Designing a minibinder against an Actinomycetes phosphohydrolase

The target is a phosphohydrolase from Actinomycetes, with the sequence: MSADAPEFAREKHKGQEDKLKRDYFDAHLTPIAEAAAVFGPDAEAAGWLHDVIEDTRKASVPVTPESLLESGFAPLVVTAVESVSKQAGEPYNDLITRSCADPLGRLVKLVDNAWNITCNPSLARNEPDEAARLLRDKYFPARERLLASVGLSQDSPEMRAVQAVLDRHLARLEGAPISGTHLDL

The starting minibinder is: MSKKQKEVKKKIKNLSKIEDAIEALKALIDIYDKSKNDPEEQKILEKYLDFIISEIRKLFKEQEKKKKKK

Backbone model:
Amino acid sequence: MSADAPEFAREKHKGQEDKLKRDYFDAHLTPIAEAAAVFGPDAEAAGWLHDVIEDTRKASVPVTPESLLESGFAPLVVTAVESVSKQAGEPYNDLITRSCADPLGRLVKLVDNAWNITCNPSLARNEPDEAARLLRDKYFPARERLLASVGLSQDSPEMRAVQAVLDRHLARLEGAPISGTHLDL
Amino acid sequence: MSKKQKEVKKKIKNLSKIEDAIEALKALIDIYDKSKNDPEEQKILEKYLDFIISEIRKLFKEQEKKKKKK
Repeated sequence: MSADAPEFAREKHKGQEDKLKRDYFDAHLTPIAEAAAVFGPDAEAAGWLHDVIEDTRKASVPVTPESLLESGFAPLVVTAVESVSKQAGEPYNDLITRSCADPLGRLVKLVDNAWNITCNPSLARNEPDEAARLLRDKYFPARERLLASVGLSQDSPEMRAVQAVLDRHLARLEGAPISGTHLDL
Repeated sequence: MSKKQKEVKKKIKNLSKIEDAIEALKALIDIYDKSKNDPEEQKILEKYLDFIISEIRKLFKEQEKKKKKK
């Protein structure tokens, strides 16, 4: 209660948008954090916070691992957030290596990757070349490494549960009606 | 050709609307997500990806031309 990850992240990302011009907290953090909850409350907390270090680096009051600890977040969660936060000039593959080495960070990054893939067809509607580039060069290679690091496949019960959460959020965000004799499975 | 590859091929035959091309992309992603580690299948999926993206690009341009004329 004294360390409220969703509220902390909401404040730090206030006014920020995702690639599809949607509210960052509602359209990026919420789906990822709620899907990460499949792996437990520490993964959920790290999911809420996973971009706060990277996205505030140039803010007037940057979020740092130290400031997260001072805010009362558990050291395990703070280490995970750091492991998924890209450092200046860091090649993407080195970031994935660091994420895979952290037992909590790799779960969060796997869910973040799954959300980016889930949203990719929506991006392709208006930016097909960028969507294809992201899938081919970034998201598919990273998913392969992340799944291997956790000993799962996309068909694992855990990943199916993650994807079900993500699919519900995609439907919510795109305003799709609940229809068709309904797939409210 | 796998059953799932045939499903994607069927979807790409009728890409007259952007919505159809988006559904074909979703189907391709689903097959790729099954973690199939077959280099020959991956080459086929890459060709389908290239084709679907090319069709989305064409359909997007057609939509932009229609908006401009209105």

All structures and binding changes described here come from computer predictions, not measurements.

What happens when the binder's Leu49, which grazes the target's Arg136, changes to Phe, and Ile56, which rests against the target's Ala124 and Pro128, changes to His? Computed binding goes down sharply, and the variant has no reliable placement on the target. Either ring might fit poorly, but the trial cannot separate them. The starting sequence remains the working design.

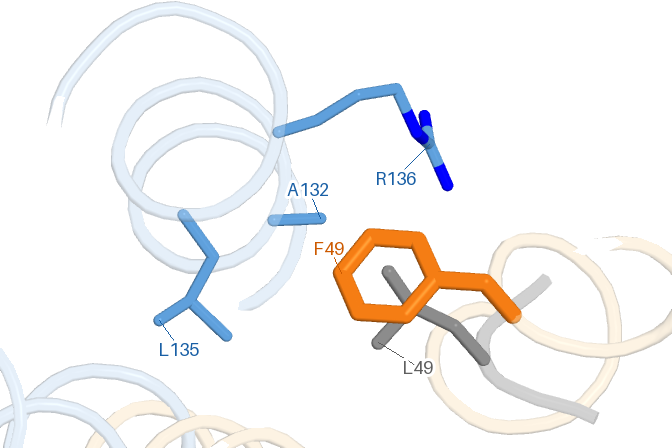
Leu49 to Phe, overlaid on the earlier pose near Ala132, Leu135 and Arg136, with the old side chain gray, the new one orange and target residues blue. Throughout, dashed lines are the polar contacts of just the one model drawn; the description keeps to bonds found in a majority of the models.

The binder's Asp50 forms a salt bridge with the target's Arg136, so can Asp50 to Glu do the same job? The variant ranks far lower, and its position becomes uncertain. Glu keeps the charge but is one carbon longer, which suggests that reach matters here.

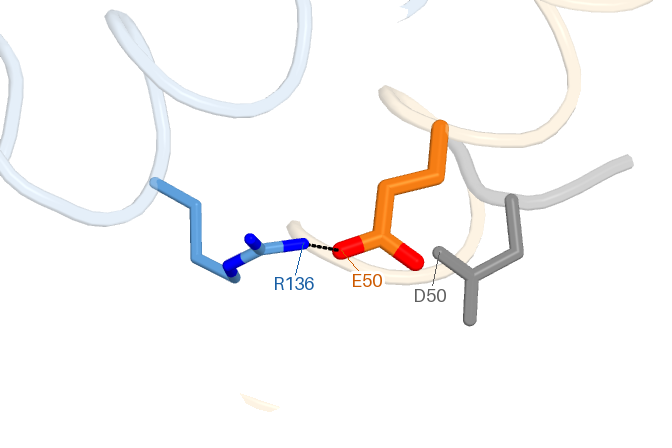
Asp50 to Glu beside the target's Arg136.

How about Ile29 to Val, where the binder's second helix meets the target's Pro121 and Leu135? This substitution is predicted to weaken binding greatly, leaving no dependable bound structure. Losing one carbon may open a gap between these nonpolar surfaces.

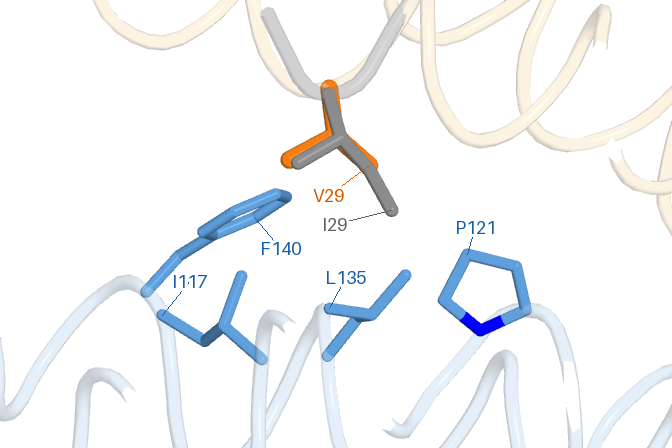
Ile29 to Val on the earlier pose, with the target's Ile117, Pro121, Leu135 and Phe140.

On the same helix, Ile22 lies against the target's Pro121, Ala124 and Arg125. What does Ile22 to Asn do? Computed binding falls steeply, and the model cannot place the binder with confidence. Asn is similar in size but polar, and these surfaces probably offer little to replace its hydrogen bonds with water.

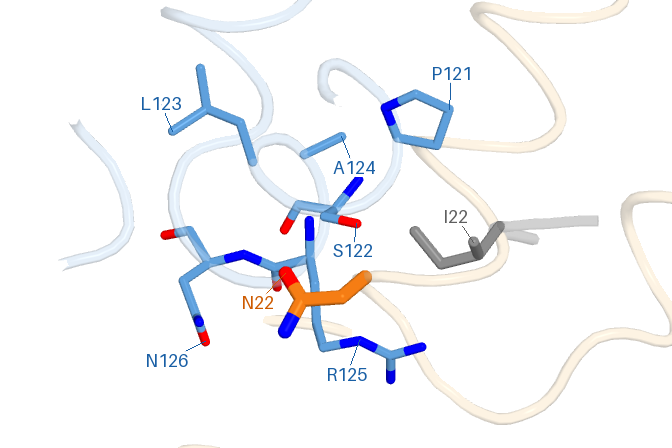
Ile22 to Asn on the earlier pose, beside the target's Pro121 through Asn126.

What if Lys9, which has no lasting target contact, changes to Leu, while Glu19, salt-bridged to the target's Arg125, changes to Lys? The pair is predicted to be very harmful, with no settled binding arrangement. A positive charge facing Arg125 is the likelier cause, though neither substitution is tested alone.

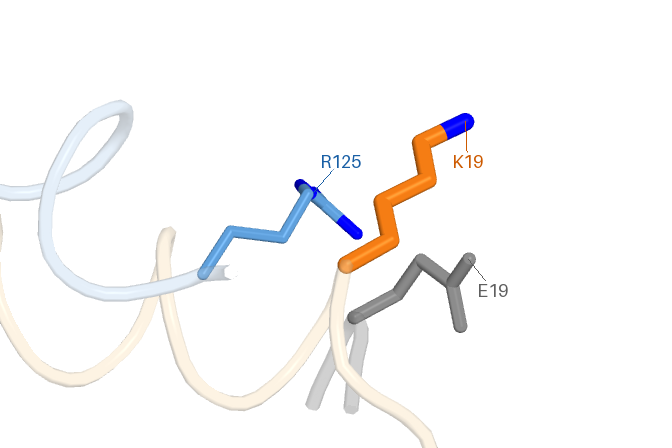
Glu19 to Lys on the earlier pose, near the target's Arg125.

Back at the salt bridge with the target's Arg136, how does Asp50 to Arg fare? It ranks much lower and yields no trustworthy complex. Two arginines would be expected to repel, and together with the Glu result this points to a need for a short, negative side chain.

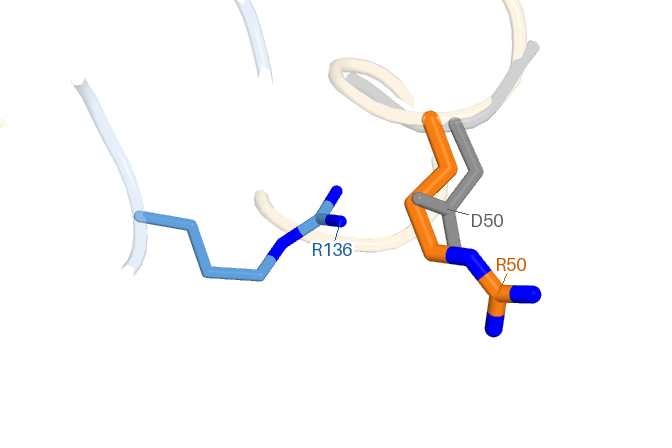
Asp50 to Arg on the earlier pose, near the target's Arg136.

The binder's Leu25 sits against the target's Pro121. Does Leu25 to Ile, a change between isomers, make a difference? Computed binding goes down a long way, and the docking becomes unreliable. Ile branches closer to the backbone, so shape seems to count as well as hydrophobicity.

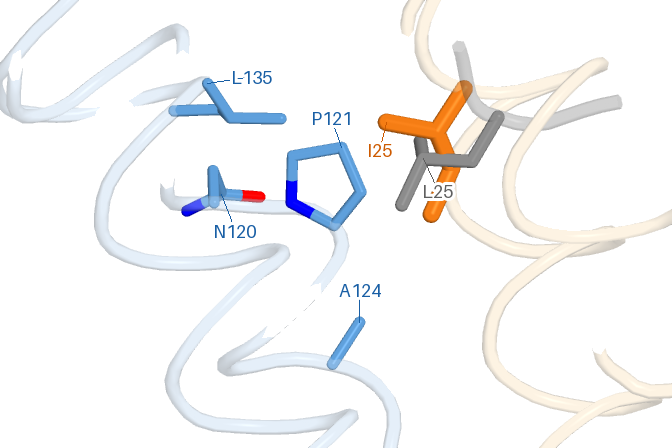
Leu25 to Ile with the target's Asn120, Pro121, Ala124 and Leu135.

What follows from Asp30 to Asn together with Asp33 to Gln? Asp30 has no steady target contact, while Asp33 touches the target's Gln154 and forms a salt bridge with its Arg143. The pair is predicted to strengthen binding, and both substitutions enter the working design. Asn30 now brushes Gln154, and Gln33 lies against Arg143 without the salt bridge. Neutral amides may suit this edge of the site better than two acids, though this trial cannot divide the credit.

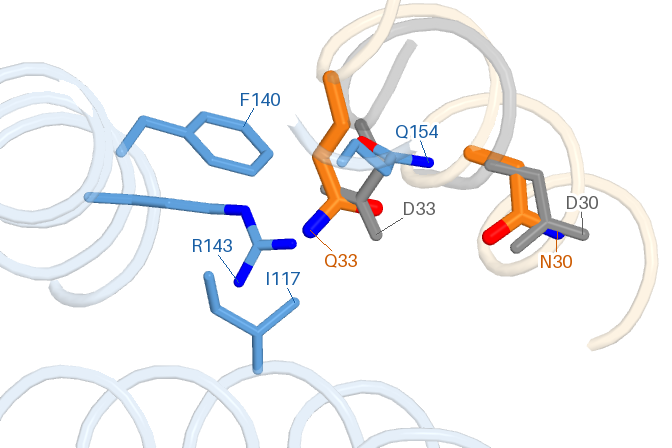
Asp30 to Asn and Asp33 to Gln, with the target's Ile117, Phe140, Arg143 and Gln154.

Gln5, in the binder's first helix, makes no regular contact with the target. What comes of Gln5 to Val? The variant ranks higher and becomes the working design. Val5 also stays clear of the target, although Asn30 gains a hydrogen bond involving the backbone with the target's Gln154. The contacts do not explain how this distant substitution helps.

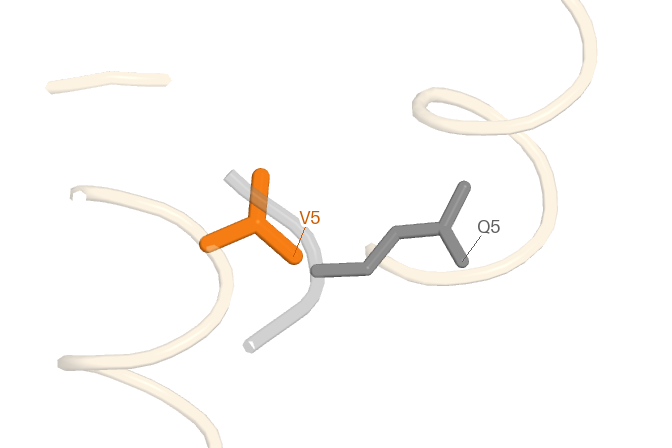
Gln5 to Val, with no target residue close enough to draw.

How does Leu25 to Trp affect the contact with the target's Pro121? It is predicted to weaken binding severely, and no convincing complex emerges. The double ring is probably too bulky for a space that already discriminates between Leu and Ile.

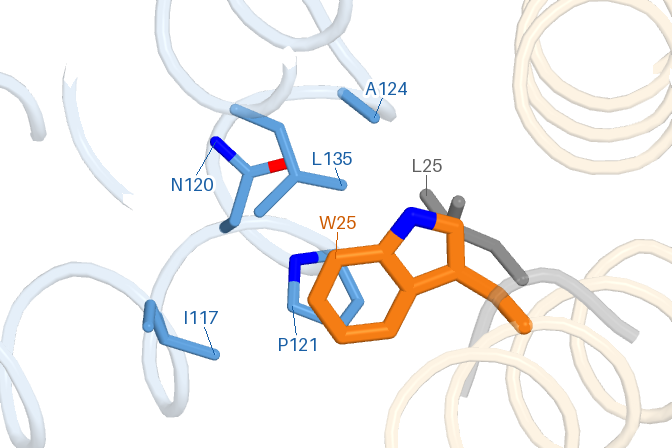
Leu25 to Trp with the target's Ile117, Asn120, Pro121, Ala124 and Leu135.

In the working design, Asn30 has its hydrogen bond to the target's Gln154 and also touches the target's Leu183 and Leu185. What does Asn30 to Asp, restoring the original residue, bring? Computed binding drops sharply. Asp30 holds no steady contact, perhaps because its charge is unwelcome near those leucines and the acidic Asp184 between them. This supports a contribution from Asn30 itself, while leaving that of Gln33 open.

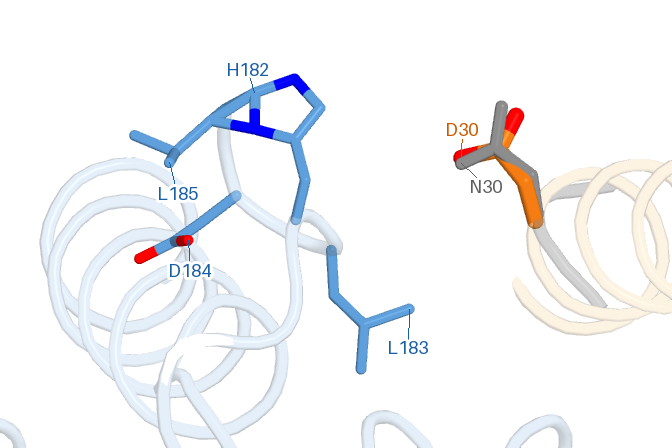
Asn30 to Asp near the target's His182, Leu183, Asp184 and Leu185.

Gln42, on the binder's third helix, has no consistent partner on the target. What is the effect of Gln42 to Arg? Computed binding goes up, and Arg42 joins the working design. It forms a salt bridge with the target's Glu144, while the hydrogen bond between Asn30 and Gln154 disappears. The long, positive side chain appears to reach an unused negative charge, outweighing that loss.

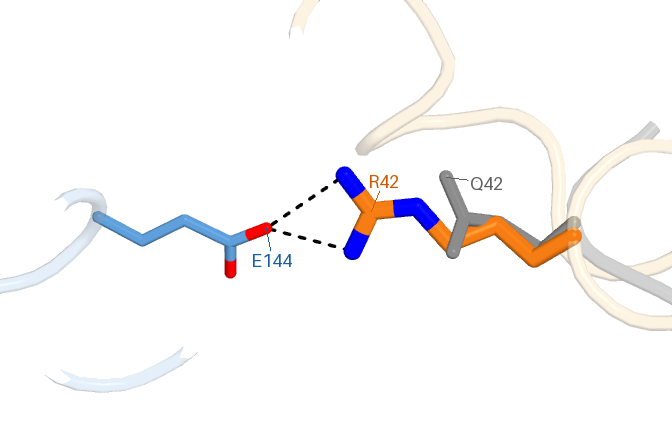
Gln42 to Arg beside the target's Glu144.

Would Leu25 to Val, a smaller side chain against the target's Pro121, change the ranking? The variant ranks far lower, with its placement in doubt. Val is shorter than Leu and branches like Ile. With smaller, larger and equal-sized replacements all disfavored, the likely requirement is the particular shape of Leu.

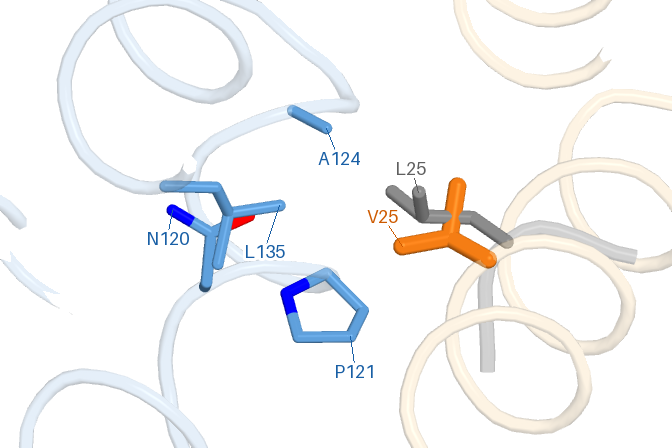
Leu25 to Val on the earlier pose, with the target's Asn120, Pro121, Ala124 and Leu135.

What about Ile18 to Pro, at a residue leaning on the target's Arg125, combined with Gln63 to Glu, at one with no stable target contact? The pair is predicted to be harmless but no real gain, so the working design stays as it is. Neither new residue holds a contact. Elsewhere, Asn30 regains its bond to the target's Gln154, Gln33 shifts from Arg143 to Leu147, and Phe60 meets Arg125, while Ile22 loses Ala124 and Ile29 loses Phe140. These shifts may cancel out, and Ile18 seems dispensable, at least in this pairing.

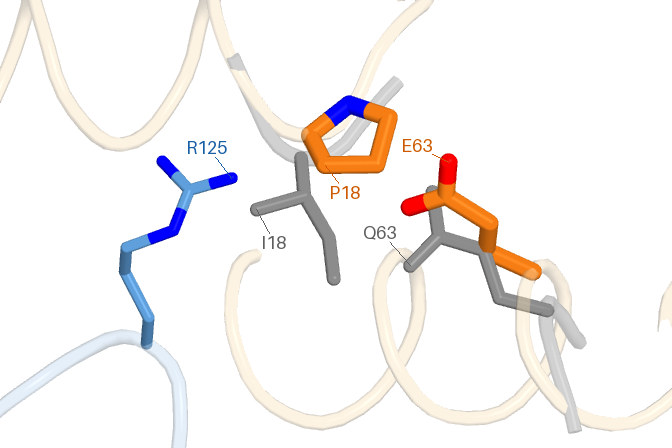
Ile18 to Pro and Gln63 to Glu, with the target's Arg125.

The binder's Arg57 forms a salt bridge with the target's Asp129. Where does Arg57 to Leu leave the design? The substitution is predicted to be strongly harmful. Leu57 settles against the target's Pro128, but this nonpolar contact apparently cannot make up for the lost charge pair.

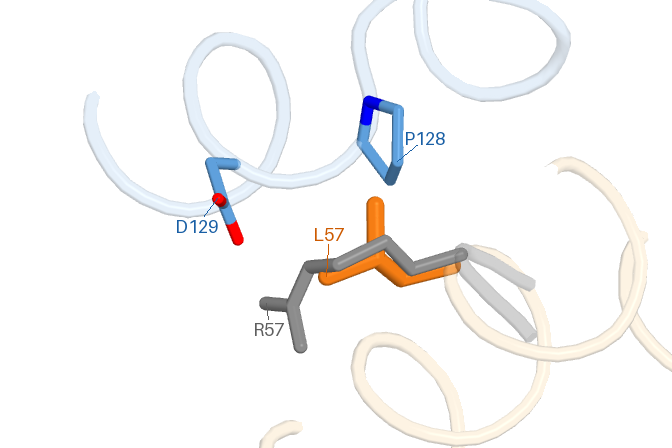
Arg57 to Leu with the target's Pro128 and Asp129.

Next door, Ile56 covers the target's Ala124 and Pro128. How does Ile56 to Arg compare? Computed binding goes down heavily, and the bound arrangement is no longer well defined. This small nonpolar patch probably suits a compact hydrocarbon better than a long, charged chain, which also fits the earlier trial containing His56.

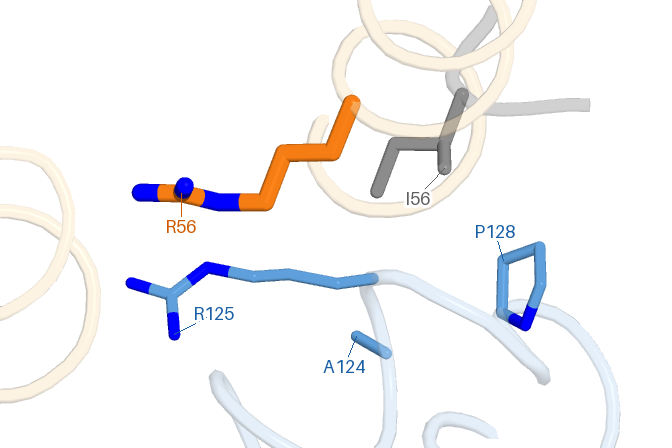
Ile56 to Arg with the target's Ala124, Arg125 and Pro128.

Leu49 now lies against the target's Arg136, so what happens with Leu49 to Glu? The variant ranks much lower and cannot be positioned reliably. Although Glu could in principle pair with Arg136, the binder's Glu46 and Asp50 already do so. Another acid may crowd like charges together while removing useful nonpolar surface.

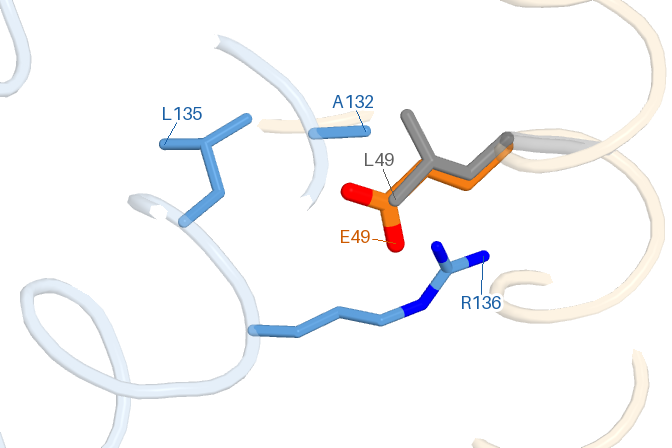
Leu49 to Glu on the earlier pose, with the target's Ala132, Leu135 and Arg136.

What if Leu49 to Phe and Asp50 to Glu come together, altering both a nonpolar contact and a salt bridge with the target's Arg136? The combination is predicted to weaken binding substantially. Phe49 touches the target's Phe140 instead, and Glu50 only skims Arg136. Loosening the hold on that arginine is a plausible cause, consistent with the earlier Glu50 result, but the share due to Phe49 is unknown.

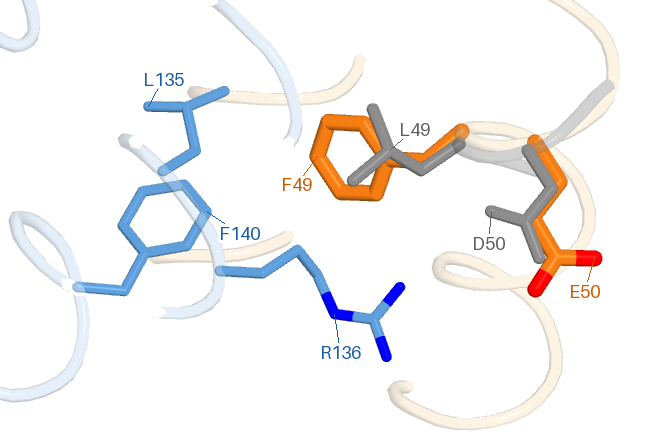
Leu49 to Phe and Asp50 to Glu, with the target's Leu135, Arg136 and Phe140.

The best design overall carries Gln5 to Val, Asp30 to Asn, Asp33 to Gln and Gln42 to Arg. It ranks far higher than the start and has a confidently predicted interface, in which Gln33 hydrogen-bonds to the target's Arg143.

Its sequence is: MSKKVKEVKKKIKNLSKIEDAIEALKALINIYQKSKNDPEERKILEKYLDFIISEIRKLFKEQEKKKKKK

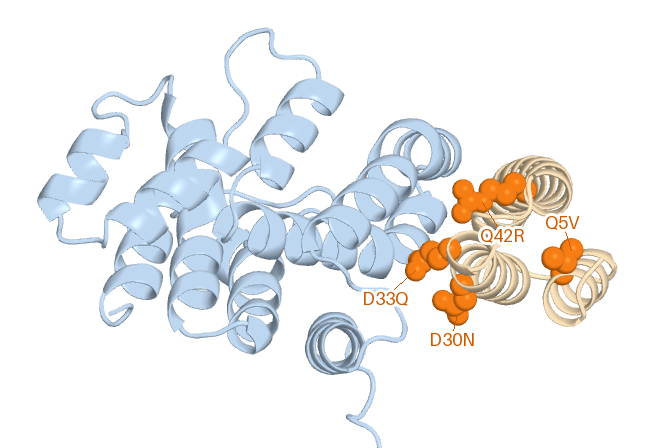
The final complex, with the target pale blue, the binder pale orange and side chains that differ from the start as orange spheres.

Against this target, the predictions favor a closely fitted nonpolar center on the binder's second and third helices. Ile22, Leu25 and Ile29 gather around the target's Pro121, Ile53 and Ile56 meet its Pro128, Leu49 lies along its Arg136, and Tyr32 touches its Phe140. Around this center they favor complementary charges: the binder's Glu19 for Arg125, Glu46 and a short Asp50 for Arg136, Arg57 for Asp129, and Arg42 for Glu144. At the edge near the target's Arg143 and Gln154, they favor neutral Asn30, accompanied by Gln33.

The modelled results argue against reshaping Leu25, shrinking Ile29, putting polar or charged side chains at binder positions 22, 49 or 56, and placing an acid at position 30. They also discourage lengthening Asp50, giving up the Arg57 salt bridge, or setting positive charges opposite the target's arginines.